Swapping side chains on a minibinder for a PIN domain-containing protein

The target is a bacterial PIN domain-containing protein, modelled with this sequence: MNYLIDTQILIWYQLNSSKLGPGVLALINNRKNIVQISQISLFEIAIKQKLGKLPELDITVDALTGLIRQDDFNLLDLKTKHINAYANIPLLPNHRDPFDRLLLATAFSENMPIVSADENFALYPPQIQLIANR

The starting minibinder has this sequence: MDKEIEEIAKKFKKMSKEEKIEALRQLNKLLEELKKLPGEEANRQVFILGKLRRKLALRGPVQEEALNPSVPPIPSEKAKEIIEMAKKLLKQ

A model of the two together, with the target as the first chain:
């Protein structure tokens, strides 16, 4: 099955963080699954690195894409249909992050679940298939 | 196992740049061979060595060079020791 993981899940996986729930870890490590990484997550990581907010992930984005491919994850290109689907994502009063909303739009337009630890993702309609970090 | 991964990481950290590149190259090669195997045991082995690789690979330029298929192999006894320690993880 195809699963989109959000930026934080990707970061925790690369760091072997204990913050990854055992169910999510098992999902990612099952080689029958296809783990999708959006290019938007790479852009968000580049921003955080520039701001000094990710010192623990001290590699270039190019090197990170190499690791992603070596883990057999798929880099999902940003497509116009993902951006167009942004209009389908409701505006919630306390969840306005454009990176998060574009990831939700990507998962919606690709008809695949999104894996996240962000409780705000659970506030979206059931057409957005959330797999919580457990 | 996390203790064993930390022991390998400590030894790896003390190695030269060229030795680190060769150790990661050999680890990447071992992982690619294991990925060709079916079954739950191979899946477990890929998981264990993947966890080790992520621990070792967060080193910037060293990992980029180890991922470059054009970089030739370099003999290293310390790289061999890293790989032997990695193989011992699989037996636990």

All structures and outcomes described here are computational predictions, not experimental measurements.

The first design swaps the binder's lysine 35 to alanine and asparagine 43 to aspartate, and it ranks worse than the start. Asp43 trades hydrogen bonds to the target's Asn29 and Arg31 for a salt bridge with Arg31. Ala35 keeps a backbone hydrogen bond to Arg31 but loses lysine's salt bridge with target Asp72 and its hydrogen bond to the target's Gln70 backbone, losses that may outweigh any gain. The start remains the parent, the best design so far, on which the next swaps are made.

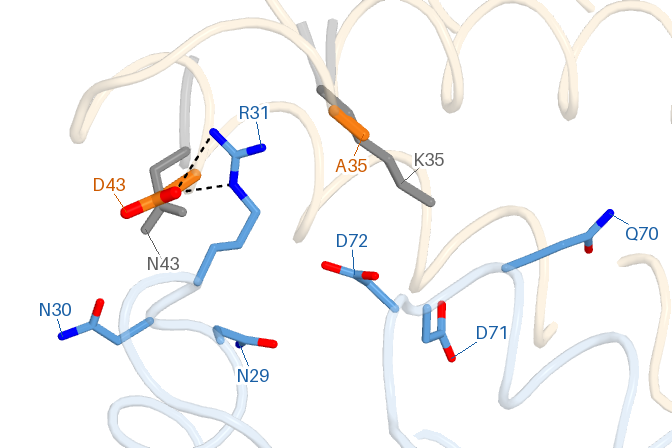
Lysine 35 to alanine and asparagine 43 to aspartate, with old side chains gray, new ones orange and target residues, including Arg31 and Asp72, blue. In every panel, a dashed line is a polar contact in that particular model; the text follows the consensus of the predictions, so the two can differ.

Swapping arginine 54 to methionine and glutamate 64 to arginine is strongly disfavored by the calculation. No reliable bound arrangement emerges, so only the old contacts offer clues. Binder Arg54 hydrogen-bonds to the target's Tyr13 and Asn16 and pairs with its Asp71, while binder Glu64 hydrogen-bonds to target Thr60. Methionine lacks arginine's polar tip, and the other swap reverses a charge, so either could be responsible.

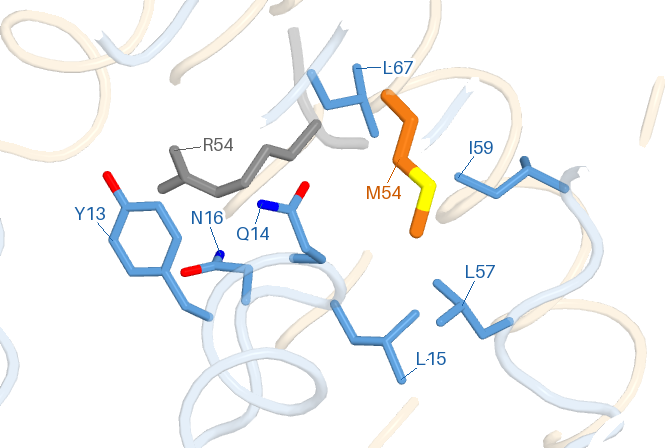
Arginine 54 to methionine, near target Tyr13, Gln14 and Asn16.

With asparagine 43 to aspartate and arginine 53 to leucine, the design ranks better. Asp43 again forms a salt bridge with target Arg31. Leu53 gives up hydrogen bonds to target Gln70 and a salt bridge with target Asp71, but still lies against Gln70, which gains contact with binder Leu31 and loses it with binder Leu67. Nonpolar packing may suit this spot, since polar contacts must repay the cost of shedding water. Both swaps enter the parent.

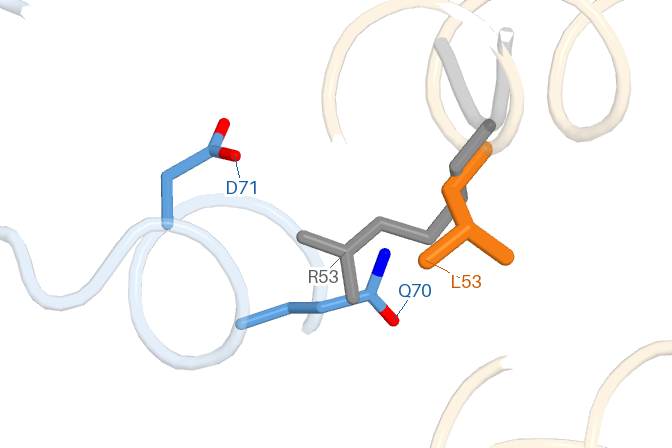
Arginine 53 to leucine, beside target Gln70 and Asp71.

Lysine 51 to asparagine, together with alanine 57 to valine, is predicted to be very harmful. Asn51 hydrogen-bonds to target Asn16 but loses lysine's packing and backbone bond there, while Val57 touches target Leu67 as alanine does. Nearby, binder Arg54 loses hydrogen bonds to the target's Tyr13 and Asn16. Disturbing this neighbor may cost more than a new contact between binder Leu58 and target Ile59 returns.

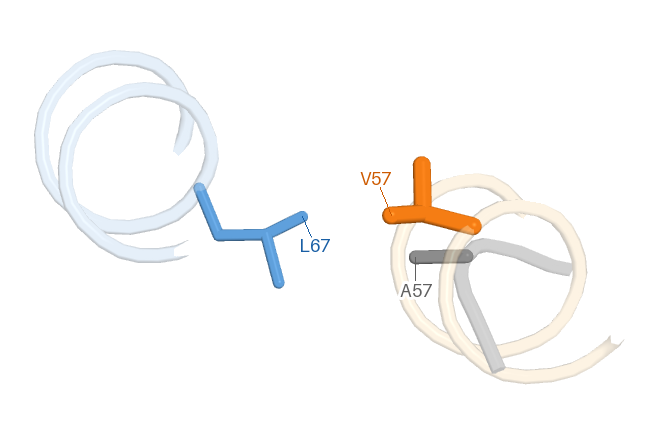
Alanine 57 to valine, next to target Leu67.

The next design swaps lysine 51 to tyrosine and arginine 54 to lysine, and ranks far worse. Tyr51 rests against target Asn16 without the former backbone hydrogen bond. Lys54 keeps the salt bridge with target Asp71 and bonds to target Gln14, but loses arginine's packing and its bonds to Tyr13 and Asn16. Binder Ala57 also leaves target Leu67. Lysine's single amino group probably cannot reproduce the network around arginine's broad, flat tip.

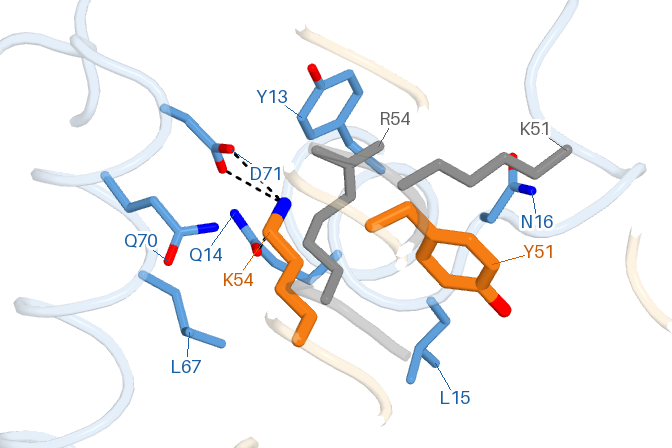
Arginine 54 to lysine and lysine 51 to tyrosine, with target Tyr13, Gln14, Asn16 and Asp71.

Valine 46 to alanine, combined with glutamate 64 to serine, is strongly disfavored by the calculation. In the parent, Val46 leans on target Arg31 and Glu64 reaches target Thr60. Shortening both may remove support at separate parts of the interface, but the new complex is too uncertain to show this.

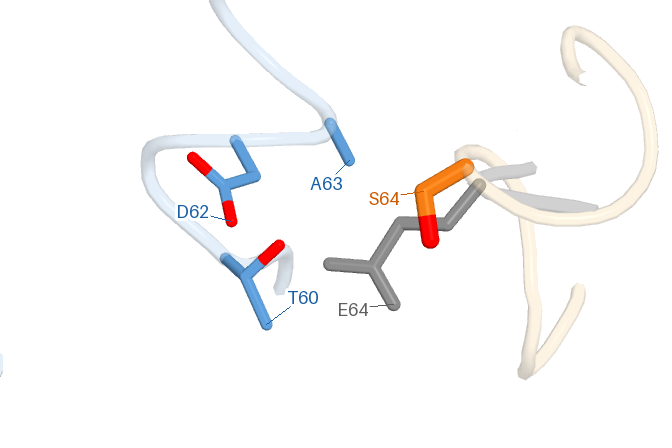
Glutamate 64 to serine, near target Thr60, Asp62 and Ala63.

Swapping asparagine 28 to glutamine and leucine 67 to glutamine is predicted to be helpful. Asn28 only grazes target Gln70, whereas Gln28, longer by one carbon, hydrogen-bonds to it. Gln67 loosens leucine's contact with target Gly66. The added reach at position 28 is the likelier explanation, though the swaps are not tested apart. This design becomes the parent.

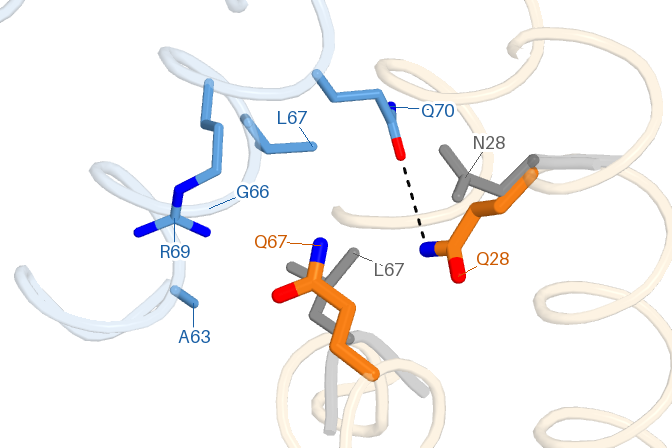
Leucine 67 to glutamine and asparagine 28 to glutamine, with target Gly66, Arg69 and Gln70.

A design carrying leucine 37 to methionine and leucine 53 to proline ranks far worse. Its placement on the target cannot be trusted. In the parent, Leu37 bonds to target Arg31 through its backbone, which methionine could also do, while Leu53 meets target Gln70 from within the binder's third helix. Proline lacks the backbone hydrogen that a helix relies on, so distortion there is a plausible cause.

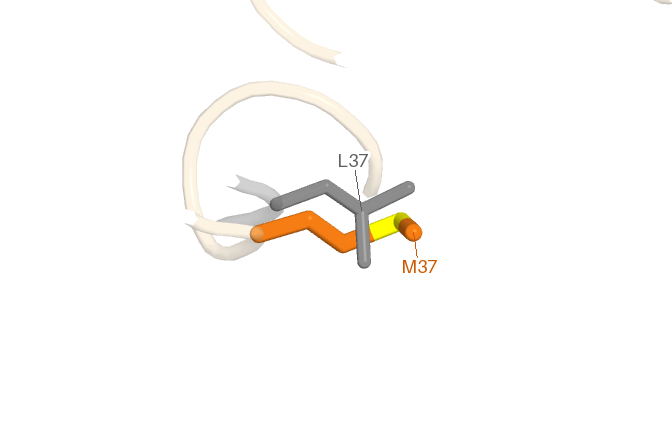
Leucine 37 to methionine, with no target residue near enough to draw.

Proline 38 to aspartate, paired with phenylalanine 47 to methionine, is favored by the calculation. Loop position 38 only brushes target Arg31 before and after. Met47 keeps phenylalanine's contact with target Asn29 and drops the one with target Leu25. An acid near Arg31 could add some attraction, but the contacts do not explain the gain. Both swaps are carried forward.

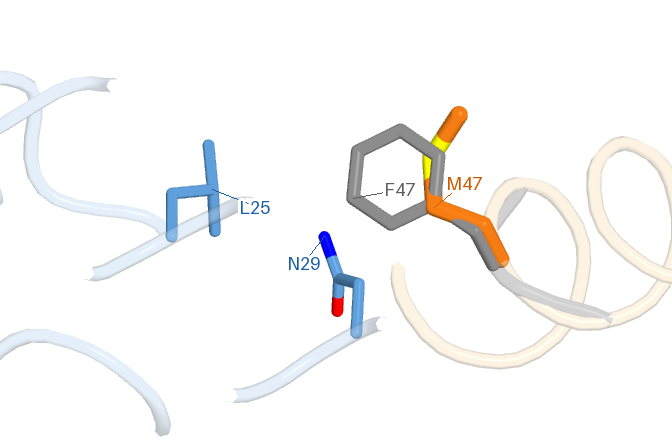
Phenylalanine 47 to methionine, beside target Leu25 and Asn29.

Swapping leucine 53 to arginine and glutamine 67 to methionine ranks worse than this new parent. Arg53 regains a hydrogen bond to target Gln70 and the salt bridge with target Asp71, and Met67 settles against target Gly66. However, Gln70 loses its packing with binder Leu31 and its hydrogen bond with binder Gln28, which may matter more.

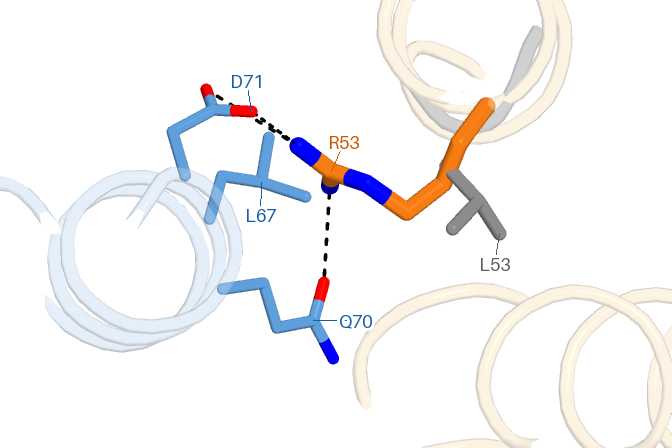
Leucine 53 to arginine, with target Leu67, Gln70 and Asp71.

Leucine 37 to lysine plus leucine 53 to arginine is predicted to be harmful. Lys37 preserves the backbone bond to target Arg31. Arg53 lies against the target's Leu67 and Gln70 and hydrogen-bonds to the latter. Binder Gln28 keeps its hydrogen bond this time, but binder Leu31 again parts from Gln70.

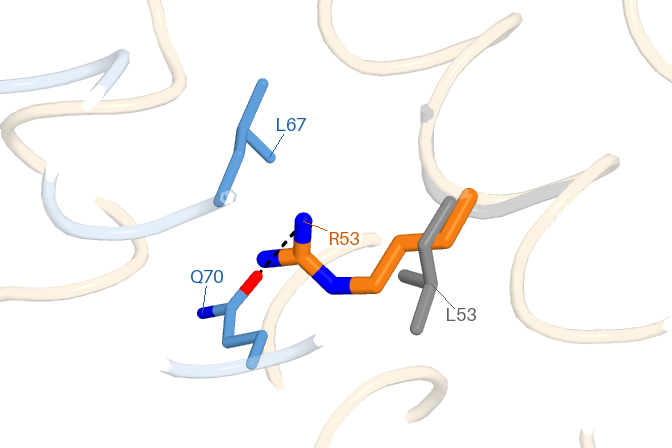
Leucine 53 to arginine, next to target Leu67 and Gln70.

When leucine 34 to isoleucine accompanies leucine 53 to arginine, the calculation disfavors the design. Either side chain at position 34 makes only glancing contact with target Arg31. Arg53 bonds to the target's Gln70 and Asp71, yet Gln70 loses its bond with binder Gln28 and its contact with binder Leu31, and binder Ala57 comes away from target Leu67.

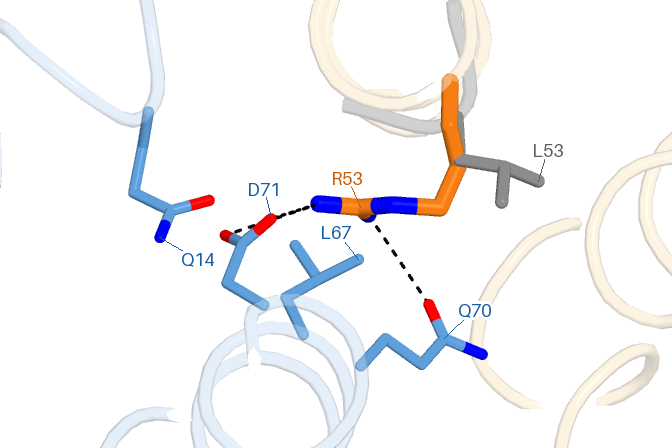
Leucine 53 to arginine, among target Gln14, Leu67, Gln70 and Asp71.

Combining leucine 53 to arginine with glutamate 64 to alanine also ranks worse. Ala64 loses hydrogen bonds to the target's Thr60 and Ala63. Neither removing a negative charge beside target Asp62 nor new contacts from binder Leu58 appear to compensate. Arg53 again bonds to the target's Gln70 and Asp71 while binder Leu31 loses Gln70. Every return to arginine comes with another swap, but the shared pattern suggests that leucine serves better by letting Leu31 pack.

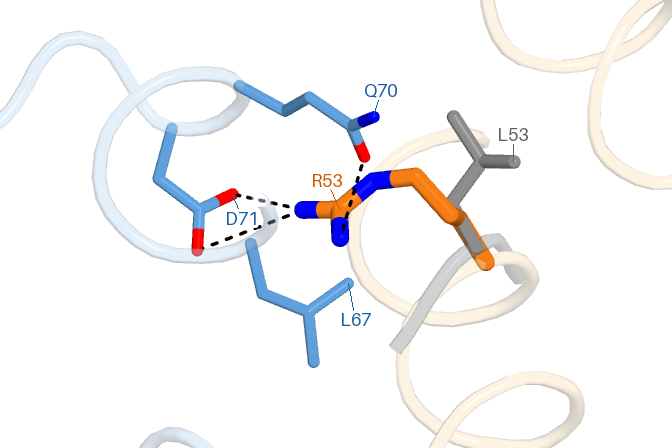
Leucine 53 to arginine, near target Leu67, Gln70 and Asp71.

Swapping leucine 31 to aspartate and lysine 35 to arginine is predicted to be harmful. Asp31 hardly reaches target Gln70, and binder Gln28 loses its bond to that residue. Arg35 keeps lysine's hydrogen bonds but rests on target Asp71 and forms no salt bridge with target Asp72. Either change could explain the result, and the second shows that keeping a charge need not keep its partner.

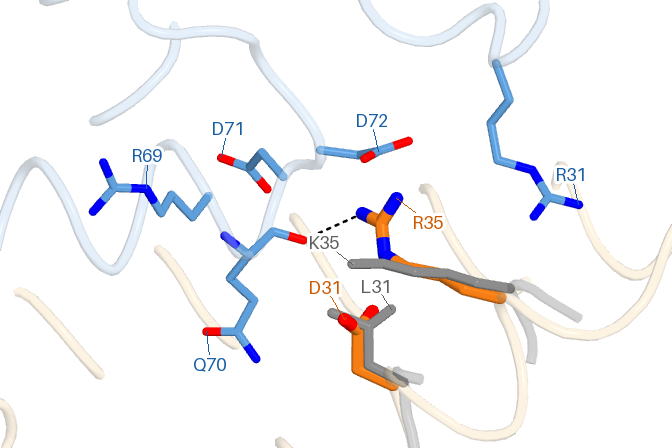
Lysine 35 to arginine and leucine 31 to aspartate, with target Arg31, Gln70, Asp71 and Asp72.

Leucine 37 to tyrosine with valine 46 to leucine is predicted to be harmless, ranking about level with the parent, which stays in place. Tyr37 retains the bond to target Arg31, presumably because it is made by the backbone, and Leu46 lies against Arg31 as valine does. Binder Met47 and Leu58 lose contact with target Asn29 and Leu15, respectively, at no evident net cost.

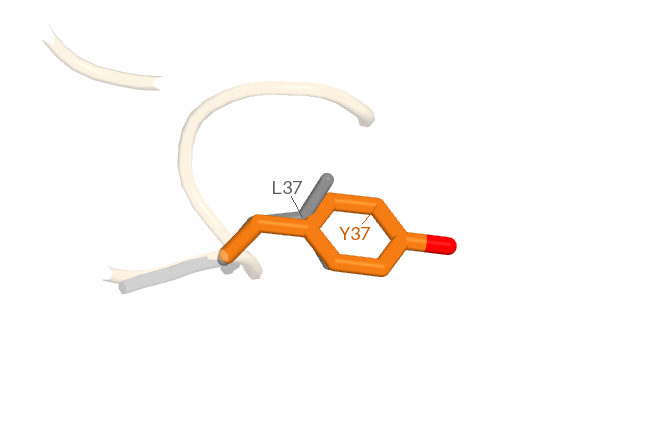
Leucine 37 to tyrosine, with no target residue within drawing range.

The design with leucine 31 to glutamate and aspartate 38 to isoleucine ranks far worse. Glu31 gives up packing against target Gln70 and brings a negative charge close to target Asp71, while Ile38 has no lasting contact with the target. Lost packing and charge repulsion are likely contributors, and removing the acid near target Arg31 may add to them.

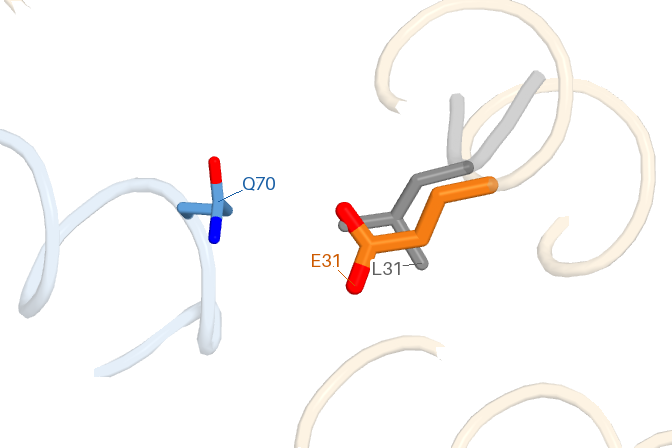
Leucine 31 to glutamate, beside target Gln70.

Arginine 54 to lysine, now with glutamine 67 to serine, is strongly disfavored by the calculation. Lys54 keeps the packing against target Tyr13 and Gln14 and the salt bridge with target Asp71, but none of arginine's hydrogen bonds to Tyr13 and Asn16. Ser67 loses an already faint contact. Binder Gln28 also loses its hydrogen bond, and binder Ala57 and Glu64 lose packing. Positive charge alone again seems insufficient at position 54.

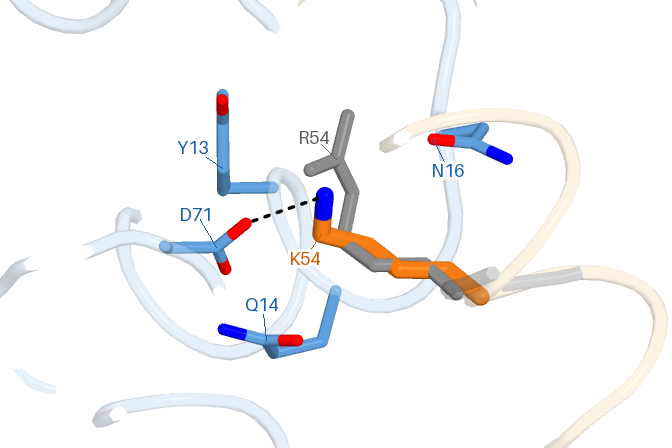
Arginine 54 to lysine, with target Tyr13, Gln14, Asn16 and Asp71.

The best design overall carries asparagine 28 to glutamine, proline 38 to aspartate, asparagine 43 to aspartate, phenylalanine 47 to methionine, arginine 53 to leucine and leucine 67 to glutamine. It ranks far better than the start, and its interface is predicted with confidence.

Its sequence is: MDKEIEEIAKKFKKMSKEEKIEALRQLQKLLEELKKLDGEEADRQVMILGKLLRKLALRGPVQEEAQNPSVPPIPSEKAKEIIEMAKKLLKQ

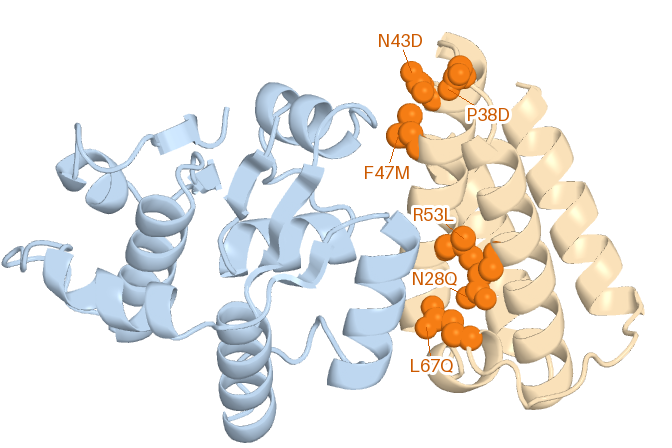
The whole final complex, with the target pale blue, the binder pale orange and side chains that differ from the start as orange spheres.

Against this target, the predictions favor a binder with arginine at position 54, where it can hydrogen-bond to the target's Tyr13 and Asn16, lie against Tyr13 and Gln14, and pair with Asp71. Around target Gln70 they favor leucines at binder positions 31 and 53, with a glutamine at 28 long enough to form a hydrogen bond. They also favor complementary charges, with binder Lys35 facing target Asp72 and binder Asp43 facing target Arg31, which is further held by the backbone at binder position 37 and by valine or leucine at 46. The binder's Lys51, Ala57 and Glu64 support the modelled interface at the target's Asn16, Leu67 and Thr60, respectively. The binder's Asp38, Met47 and Gln67 belong to the best design, but their contacts give no clear reason to prefer them.

The predictions disfavor designs that replace binder Arg54, even with lysine, place an acid at 31, put arginine or proline at 53, or give up the contacts of Lys35, Lys51 or Glu64. Because the swaps come in pairs, each of these preferences is an inference. Across them, the calculation tends to favor side chains that preserve their neighbors' key contacts, even over ones that add a salt bridge of their own.